# Reading a Nanobody Interface on a DUF1918 Domain, One Change at a Time

The binder covers a mostly stranded surface of a DUF1918 domain-containing protein from Frankia. Aromatic and other nonpolar side chains fill much of this patch, with polar and charged residues among them. The binder is a nanobody, a single antibody domain that makes contact through three loops (CDR1 to CDR3) and part of its framework.

Everything reported here, from structures to binding outcomes, is calculated by models; nothing has been measured in a laboratory.

Target sequence: MRAHPGDTLVVHRHTTRQPDRLGEIFEVRSVAGDPPFAVRWSGTGHVSFVYPGPDAEIRHRDEEACGGAG

Starting nanobody: EVQLQESGGGLVQAGGSLRLSCAASGSSISYYDAGWYRQAPGKQREVVAVIGVFGDIVYVDSVKGRFTISRDNAKNTVYLQMNSLKPEDTAVYYCNVVAKDDPDDFEWGKGTLVTVSS

Co-folded model of the target and the binder:
Amino acid sequence: MRAHPGDTLVVHRHTTRQPDRLGEIFEVRSVAGDPPFAVRWSGTGHVSFVYPGPDAEIRHRDEEACGGAG
Amino acid sequence: EVQLQESGGGLVQAGGSLRLSCAASGSSISYYDAGWYRQAPGKQREVVAVIGVFGDIVYVDSVKGRFTISRDNAKNTVYLQMNSLKPEDTAVYYCNVVAKDDPDDFEWGKGTLVTVSS
């Protein structure tokens, strides 16, 4: 799983009655975008390092490089 | 239950240095990510530095090269060495710990005031 600053980490919870846990990727130390991610958690604002598990996904910002300027 | 107590704040001239300590009690912080945050008057609390369970470190850009976060798990303590202080560093500094396995398991310290005079 790879991420860049500004992406959103979404952690799906075990039950449908618990809302997803959301955080903003604050910094990624790996140039390749590999974990861990420094995540600023919504609501609390604290930052922690996350190695995402199977219940997590990354939602990328619309700045994906799918076509380069020539 | 983790309890946090900051110390080391005070008044210092611009260009000076301070070392903040955050002593934890109640439980070992060896399984917590730890960090320092600050809140200047009229502003929201912002991250300053975070040190992870496995030793990863991140700093906000405005303090890179001037501040150093460290931890001593044997003493159950987190430190922030602040060098080359500027008036804009004036704030109440808060320690925070977050459990590695549960981001809802966190604790804030009570804060220590740092004032940097020009």

Numbering runs sequentially along each chain shown, not by an antibody scheme. In the starting model, the target's strands offer Arg21, Phe26, Glu27, Trp41, His46, Val47, Ser48 and Phe49, and a loop adds Thr44. Binder residues Val50, Asp56 and Val58 in CDR2 gather around Phe49. CDR3 reaches His46, Trp41 and Arg21, while Asp33 in CDR1 meets Ser48 and Phe49.

Each round changes the baseline, the best design so far by computed binding. A round's changes are kept only if they improve on it.

## Round 1: D56S, V58I, F106I

In CDR2, Asp56 touches the target's Phe49, and Val58 packs against Phe26, Glu27 and Phe49. In CDR3, Phe106 covers Thr44 and His46. What happens if they become serine, isoleucine and isoleucine?

Prediction: computed binding is essentially unchanged, so the baseline stays. Ser56 still touches Phe49, and Ile58 adds Ala38 to its contacts, but Ile106 keeps only His46. Small gains and losses may be cancelling out, though the three changes can't be separated.

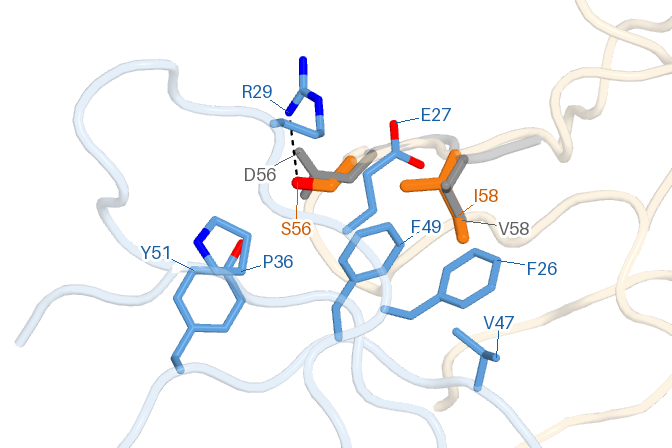
V58I and D56S beside target residues Phe26, Glu27, Arg29, Pro36, Val47, Phe49 and Tyr51, with the old side chains gray, the new ones orange and the target's blue. In every panel, a dashed line is a polar contact in that particular model; the discussion ignores those that don't recur across predictions.

## Round 2: G52D, I57V, P103N

Gly52 and Ile57 in CDR2 make only light contact, the first with Phe49 and the second with Arg29 and Phe49. Pro103 in CDR3 packs on Arg21 and Trp41, and its backbone hydrogen-bonds to His46. Do aspartate, valine and asparagine suit these places?

Prediction: the effect is negative, and the baseline stands. Asp52 now packs on Phe49, and Asn103 gains a hydrogen bond to Ser48 but gives up Arg21. Elsewhere, Asp33 loses Ser48 and Asp56 loses Phe49. These scattered losses may outweigh the gains, but no single change can be blamed.

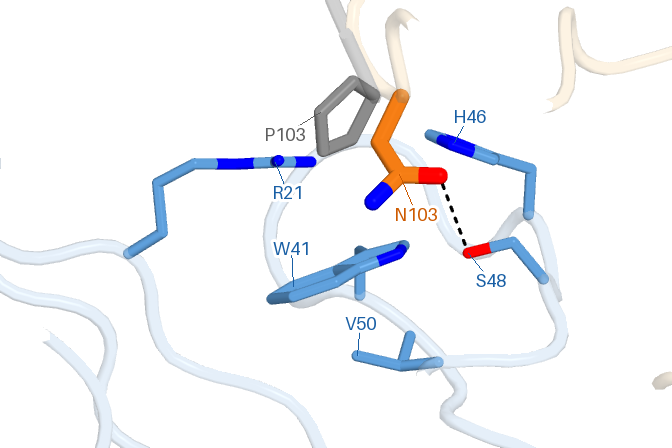
P103N with target residues Arg21, Trp41, His46, Ser48 and Val50.

## Round 3: G52K

Gly52 returns, this time alone. It has no side chain and only grazes the target's Phe49. Can the site take a long, positively charged lysine?

Prediction: the change is strongly disfavored by the calculation and isn't kept. The model finds no dependable placement for the variant, so its contacts can't be read. A likely reason is that lysine brings bulk and charge to a spot beside a nonpolar ring.

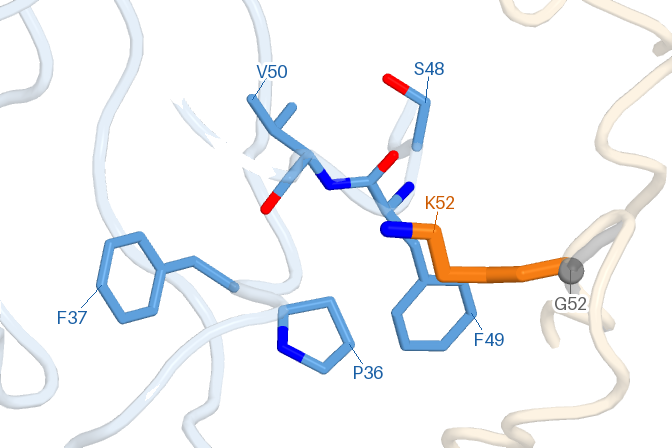
G52K, laid onto the earlier design's pose, with target residues Pro36, Phe37, Ser48, Phe49 and Val50.

## Round 4: D33Q, V58Y, D104Q

Asp33 packs on Ser48 and its side chain hydrogen-bonds to the backbone of Phe49. Val58 lies against Phe26, Glu27 and Phe49, and Asp104 in CDR3 forms a salt bridge with Arg21. What follows from glutamine, tyrosine and glutamine?

Prediction: affinity is expected to fall, and the baseline is unchanged. The binding pose is too uncertain to assign new contacts. Neutral Gln104 can't form a salt bridge with Arg21, which may contribute, but the other two changes could matter as much.

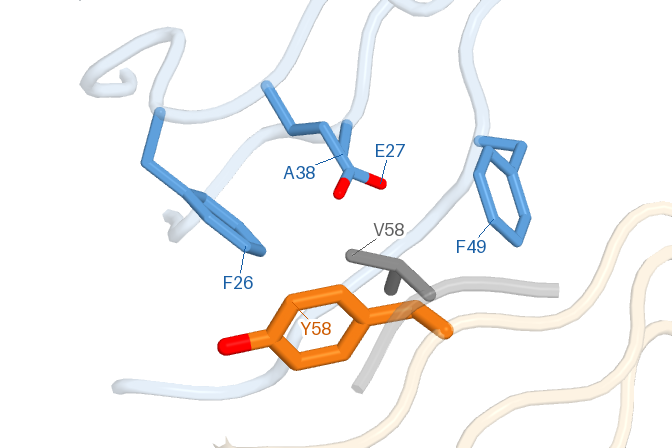
V58Y with target residues Phe26, Glu27, Ala38 and Phe49.

## Round 5: V98T

Val98 sits in CDR3 and packs on the target's His46. Threonine is similar in size but carries a hydroxyl group. Does that polarity help or hurt?

Prediction: computed binding goes up, and Thr98 joins the baseline. It touches Ser48 as well as His46. Since this change is alone, the gain belongs to it; a polar group probably suits these two polar neighbors better than a purely nonpolar one.

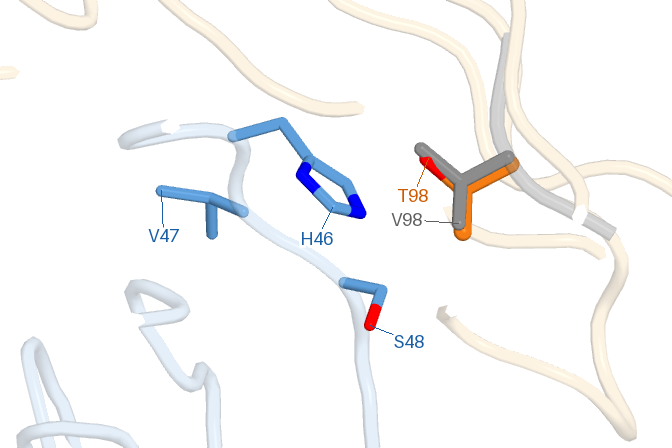
V98T with target residues His46, Val47 and Ser48.

## Round 6: D33S

Asp33 is tested by itself. It packs on Ser48 and hydrogen-bonds to the backbone of Phe49. Could the smaller, uncharged serine do the same job?

Prediction: the effect is negative, and aspartate stays. Ser33 keeps both contacts. Away from the change, Val58 loses Ala38 while Asp56 gains a hydrogen bond to Tyr51. The listed contacts don't clearly explain the drop, though the lost charge may play a part.

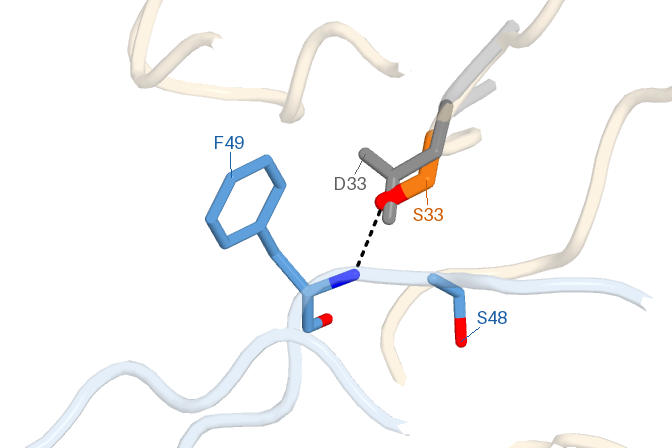
D33S with target residues Ser48 and Phe49.

## Round 7: T98V, F106Y

Thr98 packs on His46 and Ser48; Phe106 packs on Thr44 and His46. What if valine returns at 98 while tyrosine, a phenylalanine with an added hydroxyl, takes 106?

Prediction: the pair is disfavored by the calculation, and neither change is carried forward. Both new residues touch the same target residues as the old ones, so contacts alone don't account for the result. Losing threonine's polarity is a plausible factor, given the previous test at 98, but the effect of Tyr106 isn't isolated.

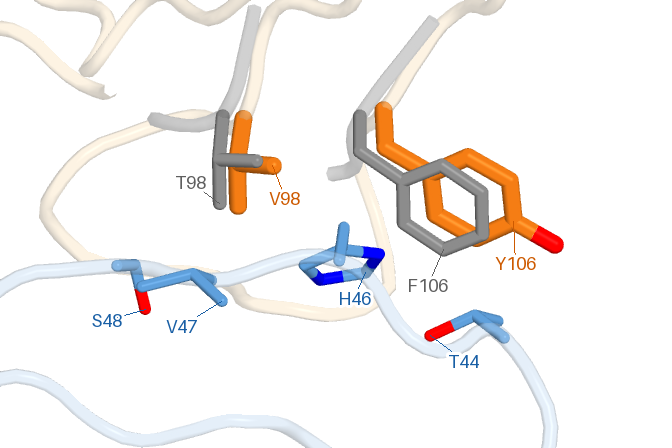
T98V and F106Y with target residues Thr44, His46, Val47 and Ser48.

## Round 8: D33M

Asp33 still packs on Ser48 and bonds to the backbone of Phe49. Would methionine, nonpolar and flexible, gain more from Phe49 than it gives up?

Prediction: affinity is expected to be reduced, so Asp33 remains. Met33 packs on both Ser48 and Phe49 but has no hydrogen bond to the Phe49 backbone. That lost polar contact is the likeliest cost. Contacts made by Phe54, Val58 and Thr98 also thin out.

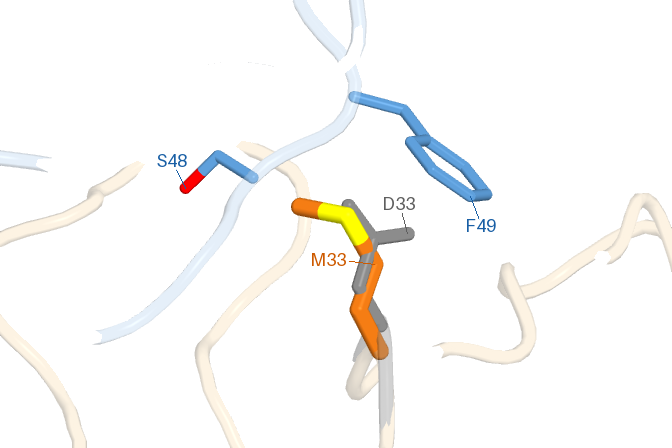
D33M with target residues Ser48 and Phe49.

## Round 9: D33E, D104E, F106M

Asp33 holds its place at Ser48 and Phe49. Asp104 now forms salt bridges with Arg13 and Arg21, and Phe106 covers Thr44 and His46. Can longer acids at 33 and 104, with methionine at 106, keep the interface working?

Prediction: computed binding goes down, and the baseline is retained. Glu33 keeps the hydrogen bond, Glu104 keeps both salt bridges, and Met106 touches the same pair as before. Thr98 loses Ser48, but the contacts offer no full explanation.

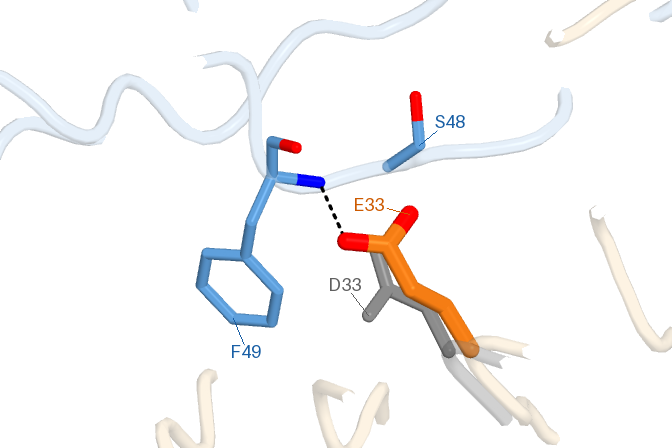
D33E with target residues Ser48 and Phe49.

## Round 10: G52N, F106K

Gly52 grazes Phe49, and Phe106 packs on Thr44 and His46. What do a polar asparagine and a charged lysine do there?

Prediction: the effect is strongly negative, and both changes are dropped. No reliable pose emerges, so new contacts can't be described. Replacing an aromatic ring with a charged chain at 106 may be costly, but the side chain added at 52 may be too.

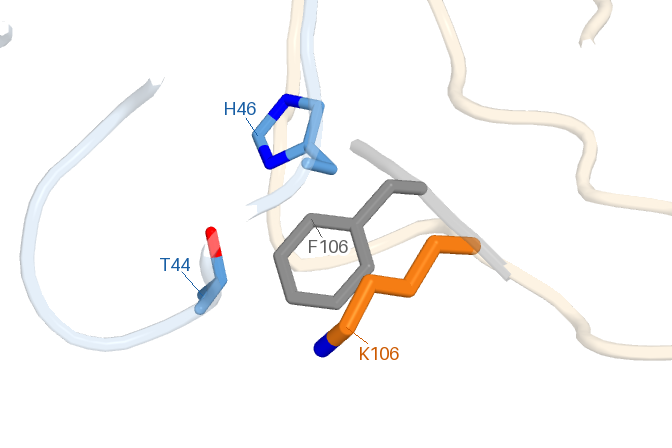
F106K with target residues Thr44 and His46.

## Round 11: D56V, Y59F

In the current baseline, Asp56 forms a salt bridge with Arg29 and packs on Phe49. Tyr59, also in CDR2, lightly touches Phe26 and Glu27. Is it worth trading the charge for valine and the tyrosine hydroxyl for phenylalanine?

Prediction: the pair is favored by the calculation, and both changes enter the baseline. Val56 packs on Arg29 and Phe49 without the salt bridge; Phe59 keeps its light contacts. Less polar side chains may suit the nearby phenylalanines, but the two contributions aren't separated.

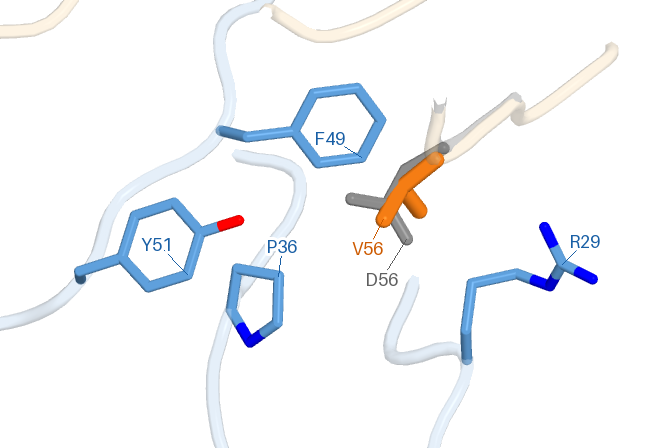
D56V with target residues Arg29, Pro36, Phe49 and Tyr51.

## Round 12: F54W, F59N, P103N

Phe54 in CDR2 packs on Tyr51, Phe59 brushes Phe26 and Glu27, and Pro103 packs on Arg21 and Trp41 while its backbone bonds to His46. What do tryptophan, asparagine and asparagine bring?

Prediction: computed binding drops sharply, and the baseline is untouched. Trp54 and Asn59 have no lasting contact with the target. Asn103 keeps Arg21 and Trp41 but loses the backbone bond to His46. Fewer contacts fit the large drop, though not which change drives it.

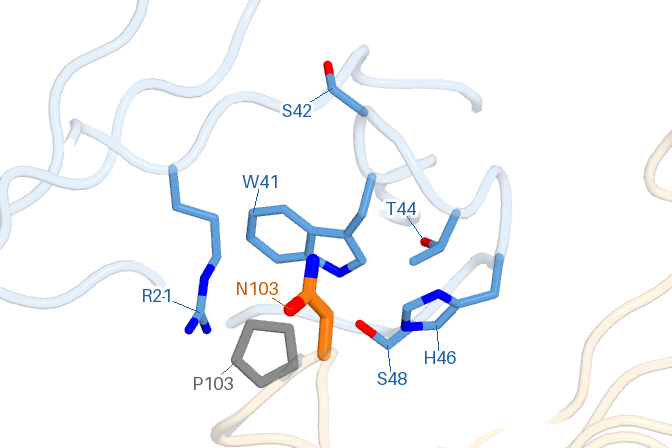
P103N with target residues Arg21, Trp41, Ser42, Thr44, His46 and Ser48.

## Round 13: I51V

Ile51 in CDR2 lies at the margin of the contact, just reaching Phe49. Does trimming it to valine matter?

Prediction: there is practically no effect on computed binding, so the baseline stays as it is. Val51 makes the same light contact. Both residues are nonpolar and differ by a single carbon, which probably explains the tolerance.

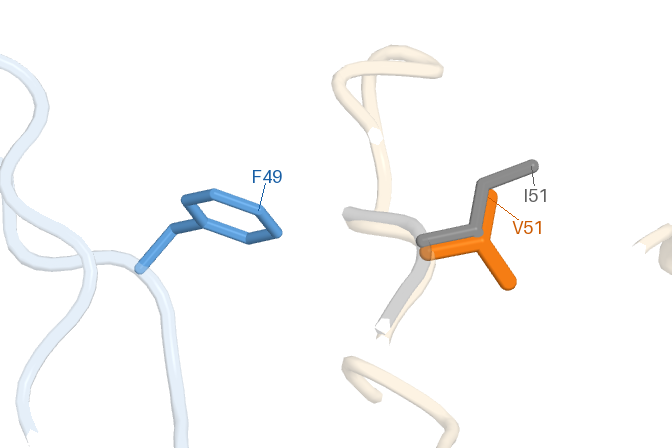
I51V with target residue Phe49.

## Round 14: F59Y, T98P, F106Y

Phe59 lightly touches Phe26 and Glu27, Thr98 packs on His46 and Ser48, and Phe106 on Thr44 and His46. What if tyrosine returns at 59, proline enters at 98 and tyrosine at 106?

Prediction: the combination is strongly disfavored, and none of it is kept. Tyr59 and Pro98 keep their neighbors, but Tyr106 is left with a faint contact to His46, and Pro103 loses its backbone hydrogen bond there. Proline's rigidity may disturb CDR3, though this round can't prove it.

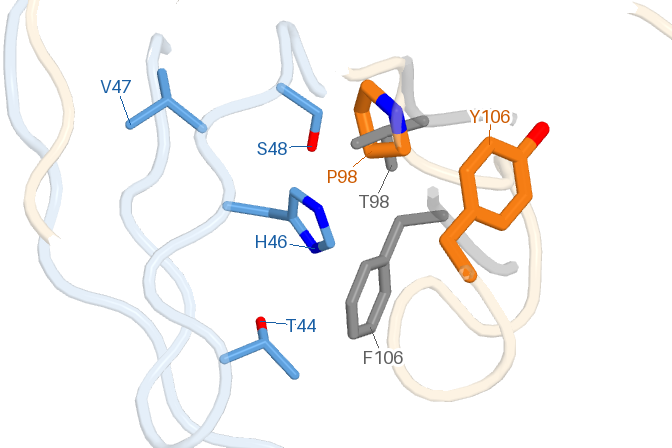
T98P and F106Y with target residues Thr44, His46, Val47 and Ser48.

## Round 15: V58N, N96T, D104N

Val58 now packs on Phe26, Glu27, Arg29, Ala38 and Phe49. Asn96 in CDR3 just meets His46, and Asp104 forms salt bridges with Arg13 and Arg21. Can asparagine, threonine and asparagine replace them?

Prediction: affinity is expected to be greatly reduced, and the baseline holds. The model gives no trustworthy pose. Asn58 is polar where valine met nonpolar neighbors, and Asn104 lacks the charge for a salt bridge; either could contribute.

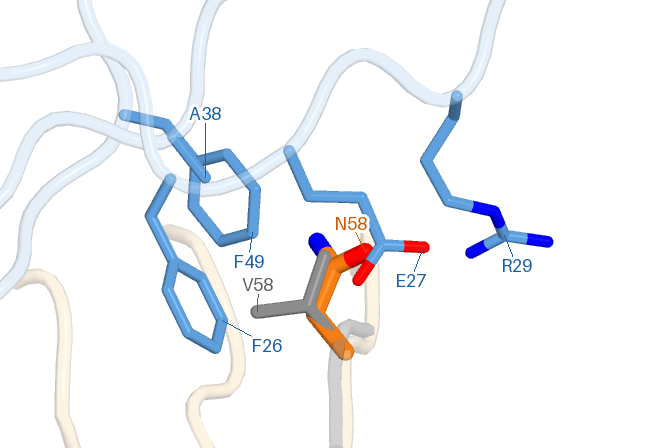
V58N, laid onto the earlier design's pose, with target residues Phe26, Glu27, Arg29, Ala38 and Phe49.

## Round 16: V56D, D101G

Val56 packs on Arg29 and Phe49, while Asp101 in CDR3 has no steady contact with the target. What happens when aspartate returns at 56 and glycine replaces Asp101?

Prediction: the effect is negative, and Val56 and Asp101 stay. Asp56 touches Phe49 but not Arg29, and Gly101 remains free of the target. The lost Arg29 contact may matter, yet a contribution from Gly101 can't be excluded.

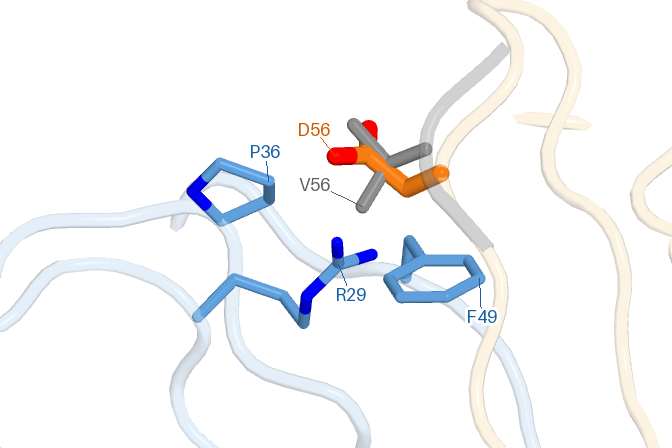
V56D with target residues Arg29, Pro36 and Phe49.

## Round 17: V56D, T98V, F106Y

Val56 packs on Arg29 and Phe49, Thr98 on His46 and Ser48, and Phe106 on Thr44 and His46. Does aspartate at 56 fare differently alongside valine at 98 and tyrosine at 106?

Prediction: computed binding goes down again, and the baseline survives. Here Asp56 does form a salt bridge with Arg29, and the other two keep their contacts, while Val58 loses Ala38. A recovered salt bridge evidently doesn't rescue this combination; the contacts don't show why.

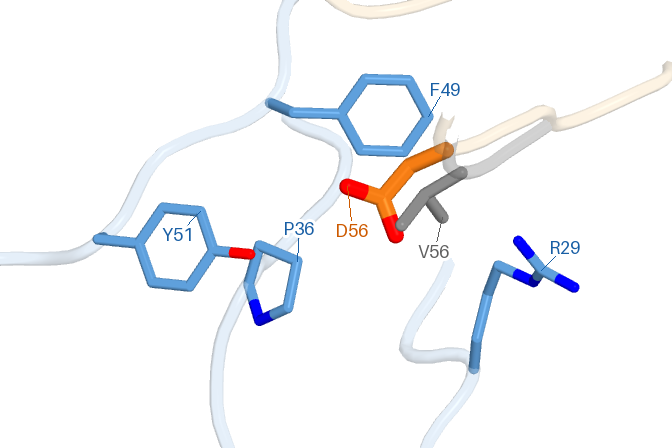
V56D with target residues Arg29, Pro36, Phe49 and Tyr51.

## Round 18: I51V, I57D, K100F

Ile51 grazes Phe49, Ile57 lightly touches Arg29 and Phe49, and Lys100 in CDR3 just reaches Phe49. What do valine, aspartate and phenylalanine do together?

Prediction: the effect is positive, and all three changes are adopted. Asp57 forms a salt bridge with Arg29, and its backbone also hydrogen-bonds to that residue. Phe100 packs on Tyr51. Opposite charges and paired aromatic rings are the likely sources of the gain, since I51V made no difference alone, but their shares are unknown.

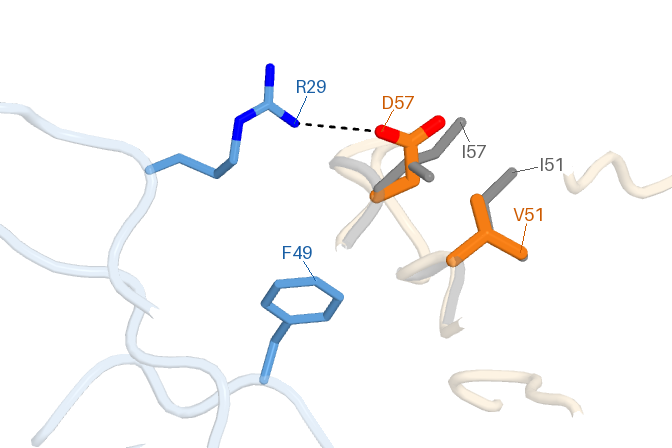
I57D and I51V with target residues Arg29 and Phe49.

## The final design

The last baseline is the best design overall. It carries I51V, D56V, I57D, Y59F, V98T and K100F, and its computed binding is far above that of the starting nanobody.

Final nanobody: EVQLQESGGGLVQAGGSLRLSCAASGSSISYYDAGWYRQAPGKQREVVAVVGVFGVDVFVDSVKGRFTISRDNAKNTVYLQMNSLKPEDTAVYYCNVTAFDDPDDFEWGKGTLVTVSS

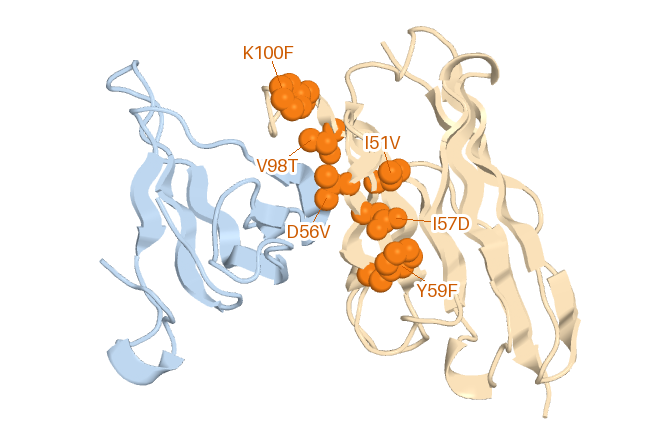
The whole final complex, with the target pale blue, the binder pale orange and the side chains that differ from the start as orange spheres.

## What this target wants from a binder

Around the target's Phe26, Ala38 and Phe49, the predictions favor compact nonpolar side chains. Val58 is central: isoleucine was neutral in a mixed round, while rounds with tyrosine or asparagine did poorly. Valine at 56 looks better than aspartate, though always in combination. Position 51 accepts isoleucine or valine. Gly52 is best left alone; lysine failed there by itself, and aspartate and asparagine did poorly in company.

Polar partners need matching. Asp33 is the safest choice facing Ser48 and the Phe49 backbone, since serine and methionine each lowered computed binding alone. Threonine at 98 suits His46 and Ser48. An acid at 57 can pair with Arg29, and Asp104 with Arg21, although replacements at 104 were tested only in mixed rounds.

Aromatic side chains fit near Tyr51, as with Phe54 and Phe100, and Phe106 suits Thr44 and His46; no replacement at 106 brought a gain, though none was tried alone. Pro103 also merits keeping, with the same caution.

The main things to avoid are lysine at 52, polar residues at 58 and the loss of acids facing arginines. One blemish remains: the binder's Asp61 lies near the target's Glu27, and like charges repel.